# Side-chain substitutions in a minibinder against a nuclear transport factor 2 family protein

The starting design is a 79-residue minibinder that lays two helices and an N-terminal loop across the strands of its target, a nuclear transport factor 2 family protein from Bacteroidota. Every structure here is predicted and every binding outcome is inferred from those predictions; nothing is measured.

Target sequence: MNDYNSVFKKHLCFASLMVVSISYQTAAQSQDETLLAQALERFRIAMVQPDSVVLADLASEDLEYVHSSGTVRNKKDFIDEFIKRWTDVTNVTISDQTIRITGDNAIVRHRLVADSKKAGYPPVIDIIVLMVWRKENSRWKMLARQAAKIPGK

Starting design: GSSFFSYKTQKEMQAYLQQVAQMQQVIMRIFQRQQKRKAKNGGSKMSKSQKKSFQKFMQTAMEEAEQAVQEFQKKKKKK

Modelled complex:
Amino acid sequence: MNDYNSVFKKHLCFASLMVVSISYQTAAQSQDETLLAQALERFRIAMVQPDSVVLADLASEDLEYVHSSGTVRNKKDFIDEFIKRWTDVTNVTISDQTIRITGDNAIVRHRLVADSKKAGYPPVIDIIVLMVWRKENSRWKMLARQAAKIPGK
Amino acid sequence: GSSFFSYKTQKEMQAYLQQVAQMQQVIMRIFQRQQKRKAKNGGSKMSKSQKKSFQKFMQTAMEEAEQAVQEFQKKKKKK
Repeated sequence: MNDYNSVFKKHLCFASLMVVSISYQTAAQSQDETLLAQALERFRIAMVQPDSVVLADLASEDLEYVHSSGTVRNKKDFIDEFIKRWTDVTNVTISDQTIRITGDNAIVRHRLVADSKKAGYPPVIDIIVLMVWRKENSRWKMLARQAAKIPGK
Repeated sequence: GSSFFSYKTQKEMQAYLQQVAQMQQVIMRIFQRQQKRKAKNGGSKMSKSQKKSFQKFMQTAMEEAEQAVQEFQKKKKKK
């Protein structure tokens, strides 16, 4: 009886240690990816309902934000773009998102489609986006963003 | 899952290659600003080790994008 319980407890403990180790490794990768996905979602929402505190928190002090037109914005101009409605969108849809994380660095690629409310603008914005994010003090910050149109669209 | 740099059409491939090339210029400008800020009062939080790791990370991404071009073109030649 005691020998069976001891052997069973050893197998359960060893199996639990392996499961915890695998779960911890998966959870750590999932956590970083989850935190970055959350930051990306906060940015998607802030494009539609701008919030200067949120936008500032999401951006590195060294941010370089490049439009499909080639216009380059620093952090201040990035925040002003949304707050002052230089870009005025009502709906932002993200698709084909891929994320690669290595340590504190991440590359994000996705397609962004948005409806524009600005008079004189095309009613639909459809761009491909490449971004670099860097984890600073356990928070993901956008360091670089480049957008482009696919030719013929 | 496919690789980070996969392409469905020729036009898509060309647009993404241009983005990768432009991102290299963006990253160079960012490093230049961080060098100036470091010389002043340490406004940058990126260490020498972090800068080297980040540059290698970006170089690897560029090489992967070029390899994906070769794979895309290889698939088009298969007829």

Helix 1 supplies most of the interface. At its centre, binder M23 rests in a largely hydrophobic patch around target L130, V132 and A144, while binder R29, R33 and R37 pair with the acidic target residues D62 and E64. On helix 2, binder F57 lies against target N105 and I107, and in the loop, binder F4 lies across target T98, I107 and R109. Each variant is made from, and compared with, the best design so far, called the parent sequence.

## 1. Q19A and V20A

In helix 1, binder Q19 hydrogen-bonds to target I128 and Q146 and lies against target L130 and A148, whereas V20 only grazes that leucine. Introducing Q19A and V20A is predicted to raise binding to the target, and both enter the parent sequence.

A19 retains only the contact with target L130, A20 stays marginal, and binder A15 now reaches target I128. Smaller side chains may let the helix settle onto this hydrophobic surface, although neither substitution can be credited alone.

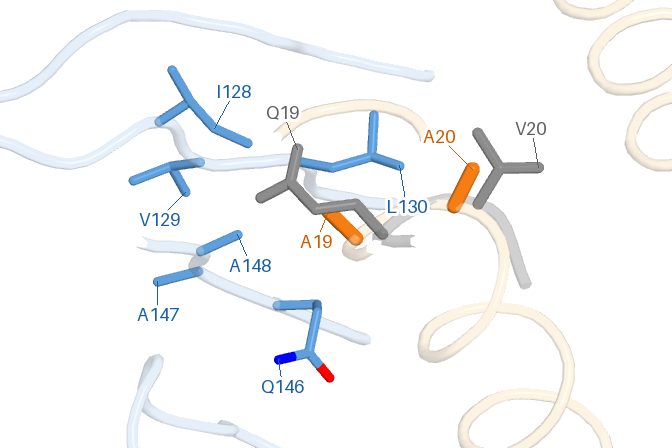
Q19A and V20A beside target I128, L130 and Q146, with old side chains in gray, new ones in orange and target residues in blue. The close-ups each come from a single predicted structure, whose polar contacts are dashed; the text goes by what most predictions agree on, which may be fewer bonds.

## 2. F4L and V26Q

Binder F4 spans target T98, R100 and I107 to R109, with a backbone hydrogen bond to the last, and V26 meets target E64 and A144. Built from the parent sequence, the F4L/V26Q variant is predicted to be the weaker binder and is set aside.

L4 touches only target I107, while Q26 adds hydrogen bonds to target E64 and Q146. Those bonds may not repay the loss of a broad aromatic anchor in the loop, but the two effects are not separated.

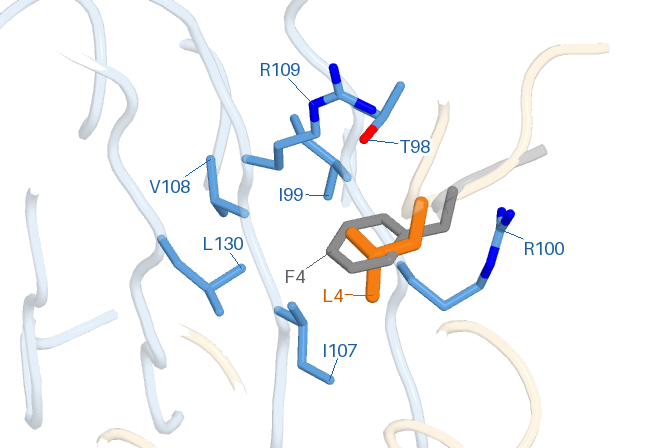
F4L with target T98, R100, I107 and R109.

## 3. R33L

Binder R33, in helix 1, forms a salt bridge with target E64 and a hydrogen bond to the backbone of target D62. If the binder is given R33L, it is expected to bind worse, so arginine stays.

Leucine makes neither interaction and scarcely reaches target E64. This acidic patch appears to suit a long, charged hydrogen-bond donor.

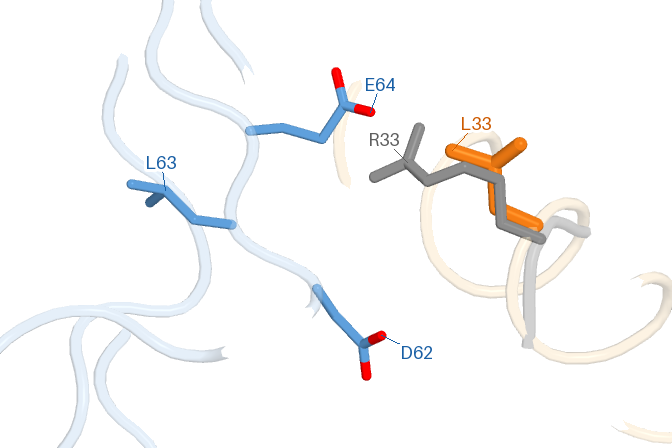
R33L with target D62, L63 and E64.

## 4. E12W

Binder E12, early in helix 1, sits near the like charge of target D96. Introducing E12W lowers predicted binding, and the parent sequence is kept.

Tryptophan lies against target R111, I128 and I150, but the binder shifts and its F4 leaves target T98, I107 and R109. Accommodating the bulky ring probably costs more than removing the repulsion gains.

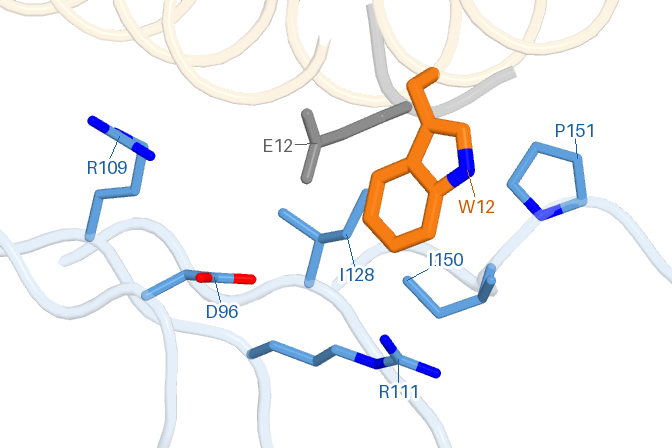
E12W with target D96, R111, I128 and I150.

## 5. A19S and Q22Y

Binder A19 contacts target L130, and Q22, a turn further on, hydrogen-bonds to target Q146. Against the parent sequence, the A19S/Q22Y variant is modelled as by far the weaker binder and is discarded.

Both positions keep their partners, but tyrosine lacks the hydrogen bond. A polar hydroxyl against leucine, the lost bond or the bulk of the ring could each contribute, though the modest contact changes do not explain so large a drop.

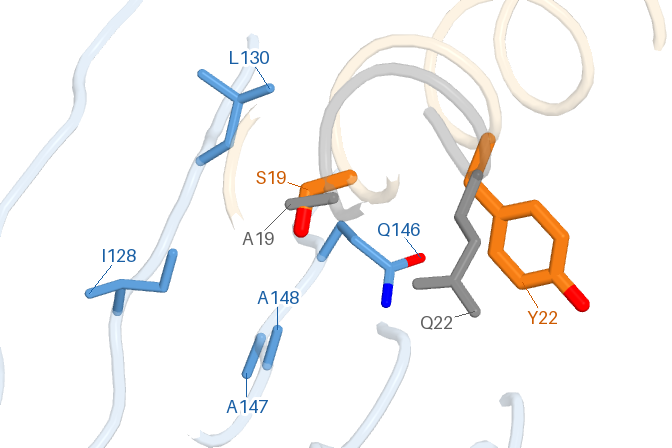
A19S and Q22Y with target I128, L130 and Q146.

## 6. F4D and A15T

Binder F4 holds the loop against the strands around target T98 and I107, while A15 in helix 1 faces target I128 and I150. Given F4D and A15T, the binder is expected to bind worse, and neither is retained.

D4 finds no lasting partner, and binder S6 and K8 lose polar interactions. T15 adds target A148, while binder A19 loses target L130. Release of the loop and crowding beneath the helix are both plausible causes.

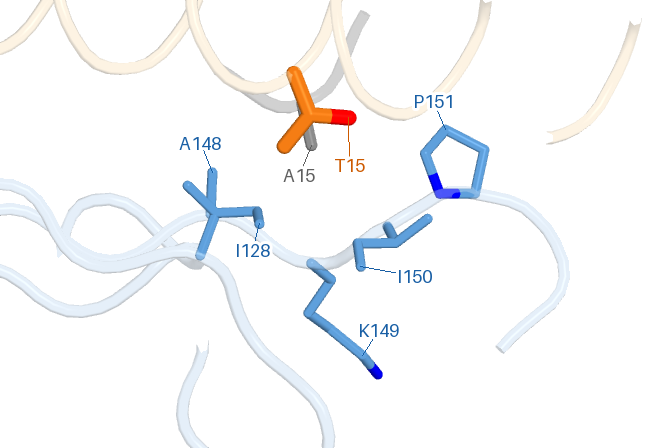
A15T with target I128, A148 and I150, the old binder laid onto the new pose.

## 7. Y16E and R33K

Binder Y16, in helix 1, rests on target R109 and I128, and R33 links target D62 and E64. Introducing Y16E and R33K is computed to lower binding, so the parent sequence stands.

E16 loses target R109, and K33 keeps the salt bridge without the backbone hydrogen bond. Binder F4 also loses packing. Each replacement reproduces only part of what its predecessor does, so either may be responsible.

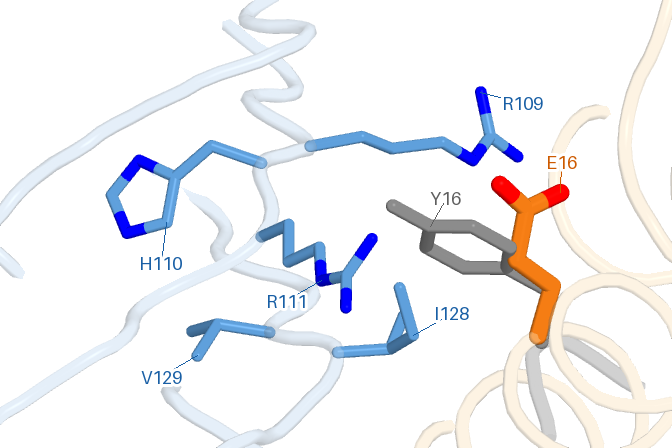
Y16E with target R109, R111 and I128.

## 8. A19L and F57Q

Binder A19 touches target L130, and F57 on helix 2 covers target T102 and N105 to I107. The A19L/F57Q variant is predicted to be neither stronger nor weaker than the parent sequence and is not adopted.

L19 extends to target I128, A147 and A148, while binder A15 loses its packing. Q57 keeps target I107 and hydrogen-bonds to target T102 and the R100 backbone. Gains and losses may cancel, or both substitutions may simply be tolerated.

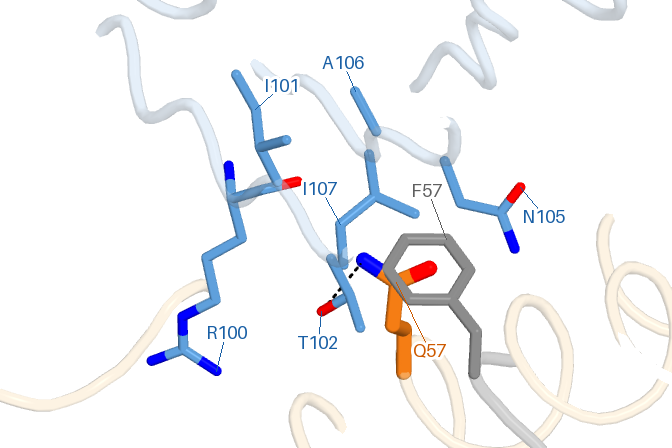
F57Q with target R100, T102, N105 and I107.

## 9. S53N and A61L

On helix 2, binder S53 brushes target N105, and A61 only just reaches target R100 and I107. If given S53N and A61L, the binder is expected to bind better, and both are carried forward.

L61 packs against target I107, whereas N53 has no stable contact. The loop also rearranges: binder F4 gives up packing as F5 settles on target D96 and T98. Binder E12 gains a salt bridge with target R111. Fuller hydrophobic cover of target I107 is an attractive explanation, but A61L is not tested alone.

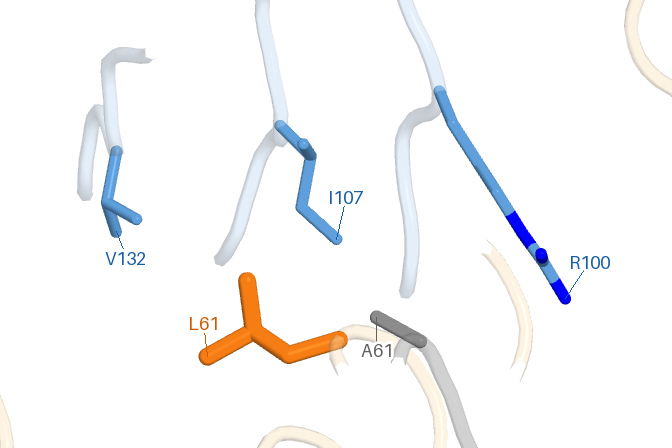
A61L with target R100, I107 and V132.

## 10. F54H

Binder F54 on helix 2 touches target N105 and L143 in the starting design but has no persistent partner in the current parent sequence. Introducing F54H raises predicted binding, and the substitution is kept.

Histidine likewise makes no lasting contact with the target, so the contacts do not explain the gain.

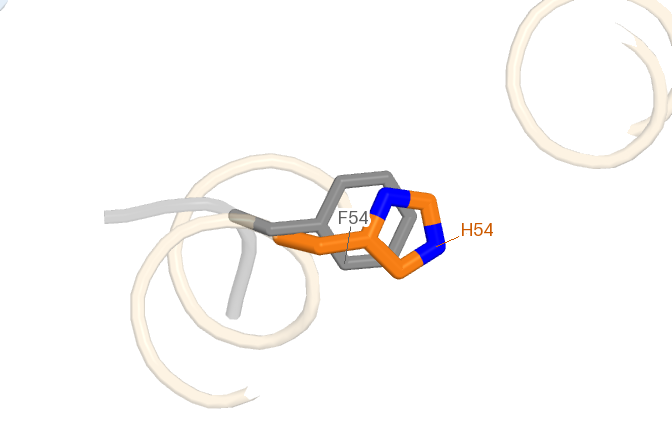
F54H, with no target residue close enough to be drawn.

## 11. Q22N

Binder Q22 now lies against target Q146 without a hydrogen bond. The Q22N variant is modelled as about as strong a binder as the parent sequence, which stays in place.

Asparagine preserves the contact, suggesting that a shorter amide serves equally well here.

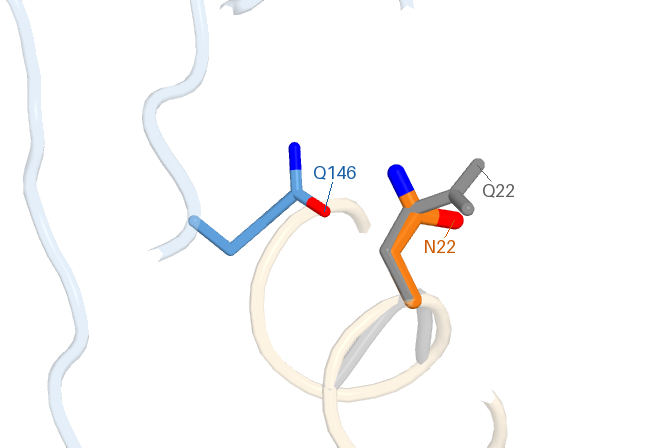
Q22N with target Q146.

## 12. A15T

The methyl group of binder A15 fits against target I128 and I150. If the binder is given A15T alone, it is expected to bind far worse, so alanine remains.

Threonine exchanges target I150 for A148, binder Y16 loses target L130, and binder F5 leaves target D96 and T98. A β-branched side chain probably fits this space poorly, disturbing both helix and loop.

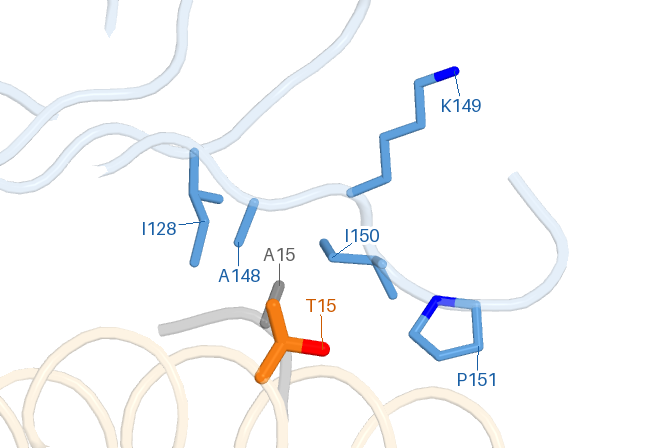
A15T with target I128, A148 and I150.

## 13. F5L

In the loop, binder F5 rests on target D96 and T98. Introducing F5L is predicted to lower binding sharply, and it is rejected.

Leucine holds no steady contact, and binder K8 comes near the like charge of target R111. As at position 4 earlier, a flat aromatic ring seems to secure the loop in a way leucine cannot.

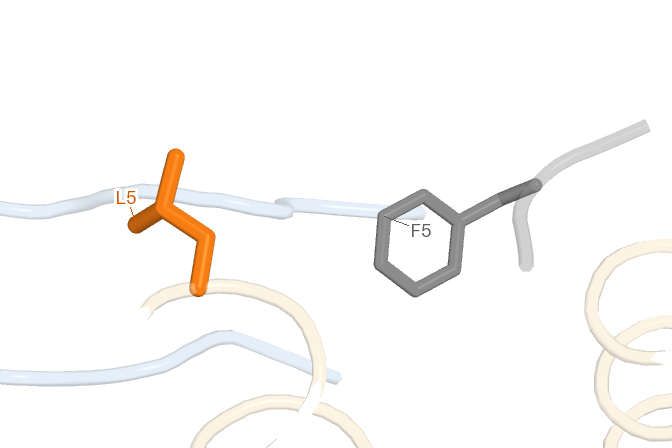
F5L, with the old binder laid onto the new pose and no target residue near enough to be drawn.

## 14. V26I and S49K

Binder V26 contacts target E64, while S49 on helix 2 has no regular partner. The V26I/S49K variant is computed to be neither the stronger nor the weaker binder, and the parent sequence is unchanged.

I26 additionally reaches target V66, binder R29 loses its packing against target E64, and K49 stays off the interface. Position 26 apparently has room for a slightly larger aliphatic group.

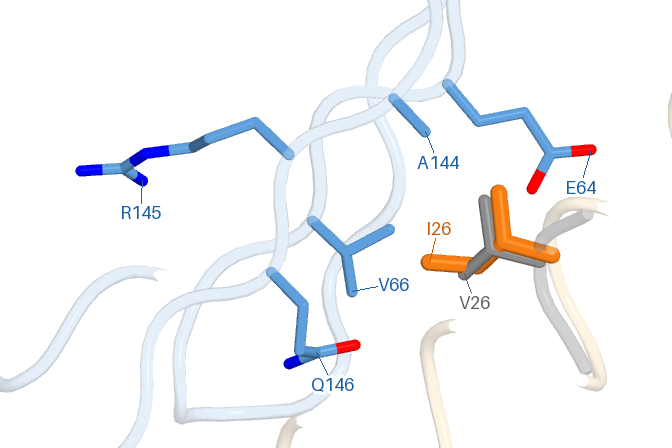
V26I with target E64, V66 and A144.

## 15. K11P and T60G

Binder K11, early in helix 1, lies against target P151, and T60 in helix 2 skims target R100, T102 and I107. Given K11P and T60G, the binder is expected to bind much worse, and both are dropped.

P11 keeps its partner and G60 only grazes target I107, but binder F57 loses that isoleucine and Q34 loses packing against target D62. Proline and glycine can both destabilize helices, so either may contribute.

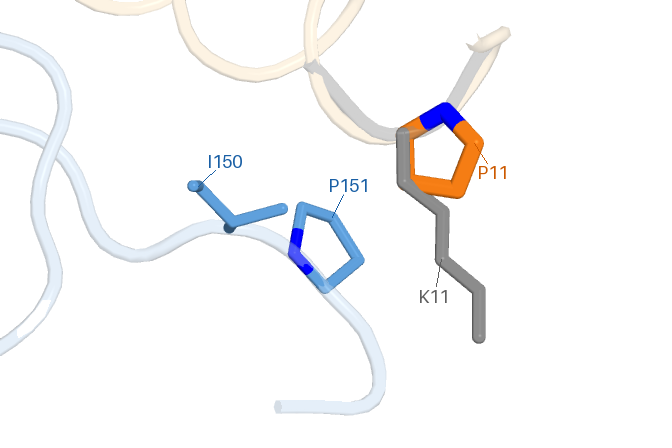
K11P with target I150 and P151.

## 16. K56L

Binder K56, on helix 2, makes no sustained contact with the target. Introducing K56L lowers modelled binding, so lysine is retained.

Leucine reaches target T102, and binder T60 and E64 gain packing against target I107 and R100, respectively. These added contacts leave the decline unexplained.

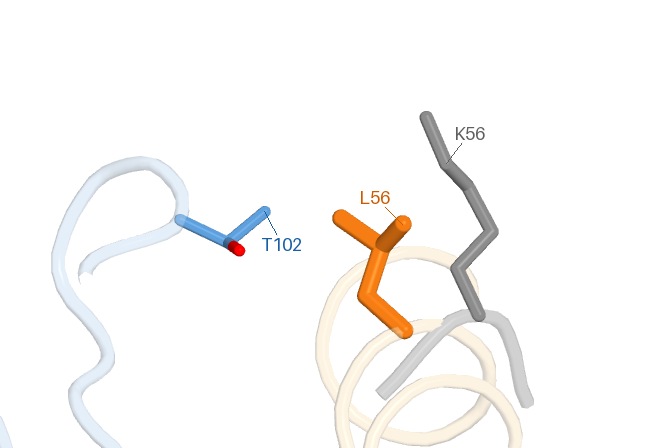
K56L with target T102.

## 17. T60G

Binder T60 lies at the fringe of the interface, lightly touching target R100, T102 and I107. Built from the parent sequence, the T60G variant is predicted to be much the weaker binder and is not kept.

G60 still grazes target I107, but binder F57 loses that residue and F5 loses target D96 and T98. Glycine thus produces a large drop without K11P, probably by loosening helix 2, since threonine itself makes little direct contact.

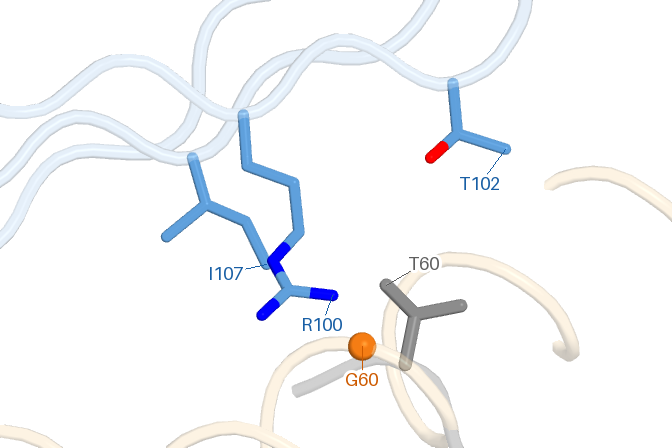
T60G with target R100, T102 and I107.

## The final design and what the target favors

The best design carries Q19A, V20A, S53N, F54H and A61L. It is predicted to bind far better than the starting design, and its interface is modelled with confidence.

Final design: GSSFFSYKTQKEMQAYLQAAAQMQQVIMRIFQRQQKRKAKNGGSKMSKSQKKNHQKFMQTLMEEAEQAVQEFQKKKKKK

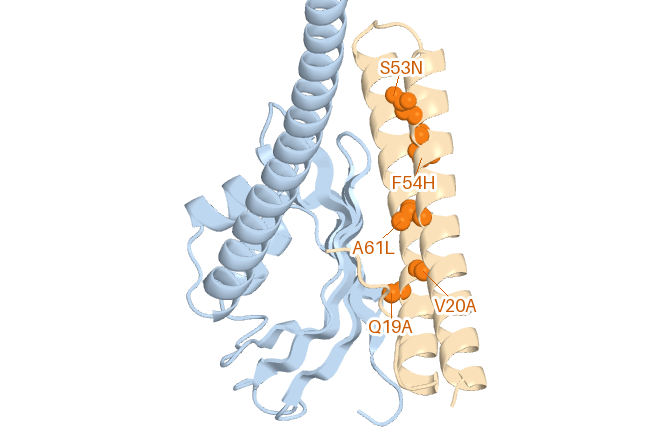
The final complex, with the target in pale blue, the binder in pale orange and side chains that differ from the start as orange spheres.

Along helix 1, the predictions favor a close, nonpolar fit over target I128, L130 and V132. This means alanine at binder position 15 and, as a pair, at 19 and 20, beside the central M23, which is never varied. Binder Y16 covers target R109 and L130, either amide suits position 22, and valine or isoleucine appears to suit 26. Arginines face target D62 and E64, with the clearest evidence at binder position 33.

On helix 2, the favored design places F57 and L61 over target I107 and acidic side chains at 63 and 64 beside target R100. Histidine is preferred to phenylalanine at binder position 54, for reasons the contacts do not reveal. The loop is best served by an aromatic anchor, here binder F5 against target D96 and T98.

The predictions disfavor glycine at binder position 60, threonine at 15, tryptophan at 12, and leucine at 5, 33 or 56. Added contacts alone do not ensure better predicted binding, and the favored designs appear to be those that keep both helices seated and the loop anchored.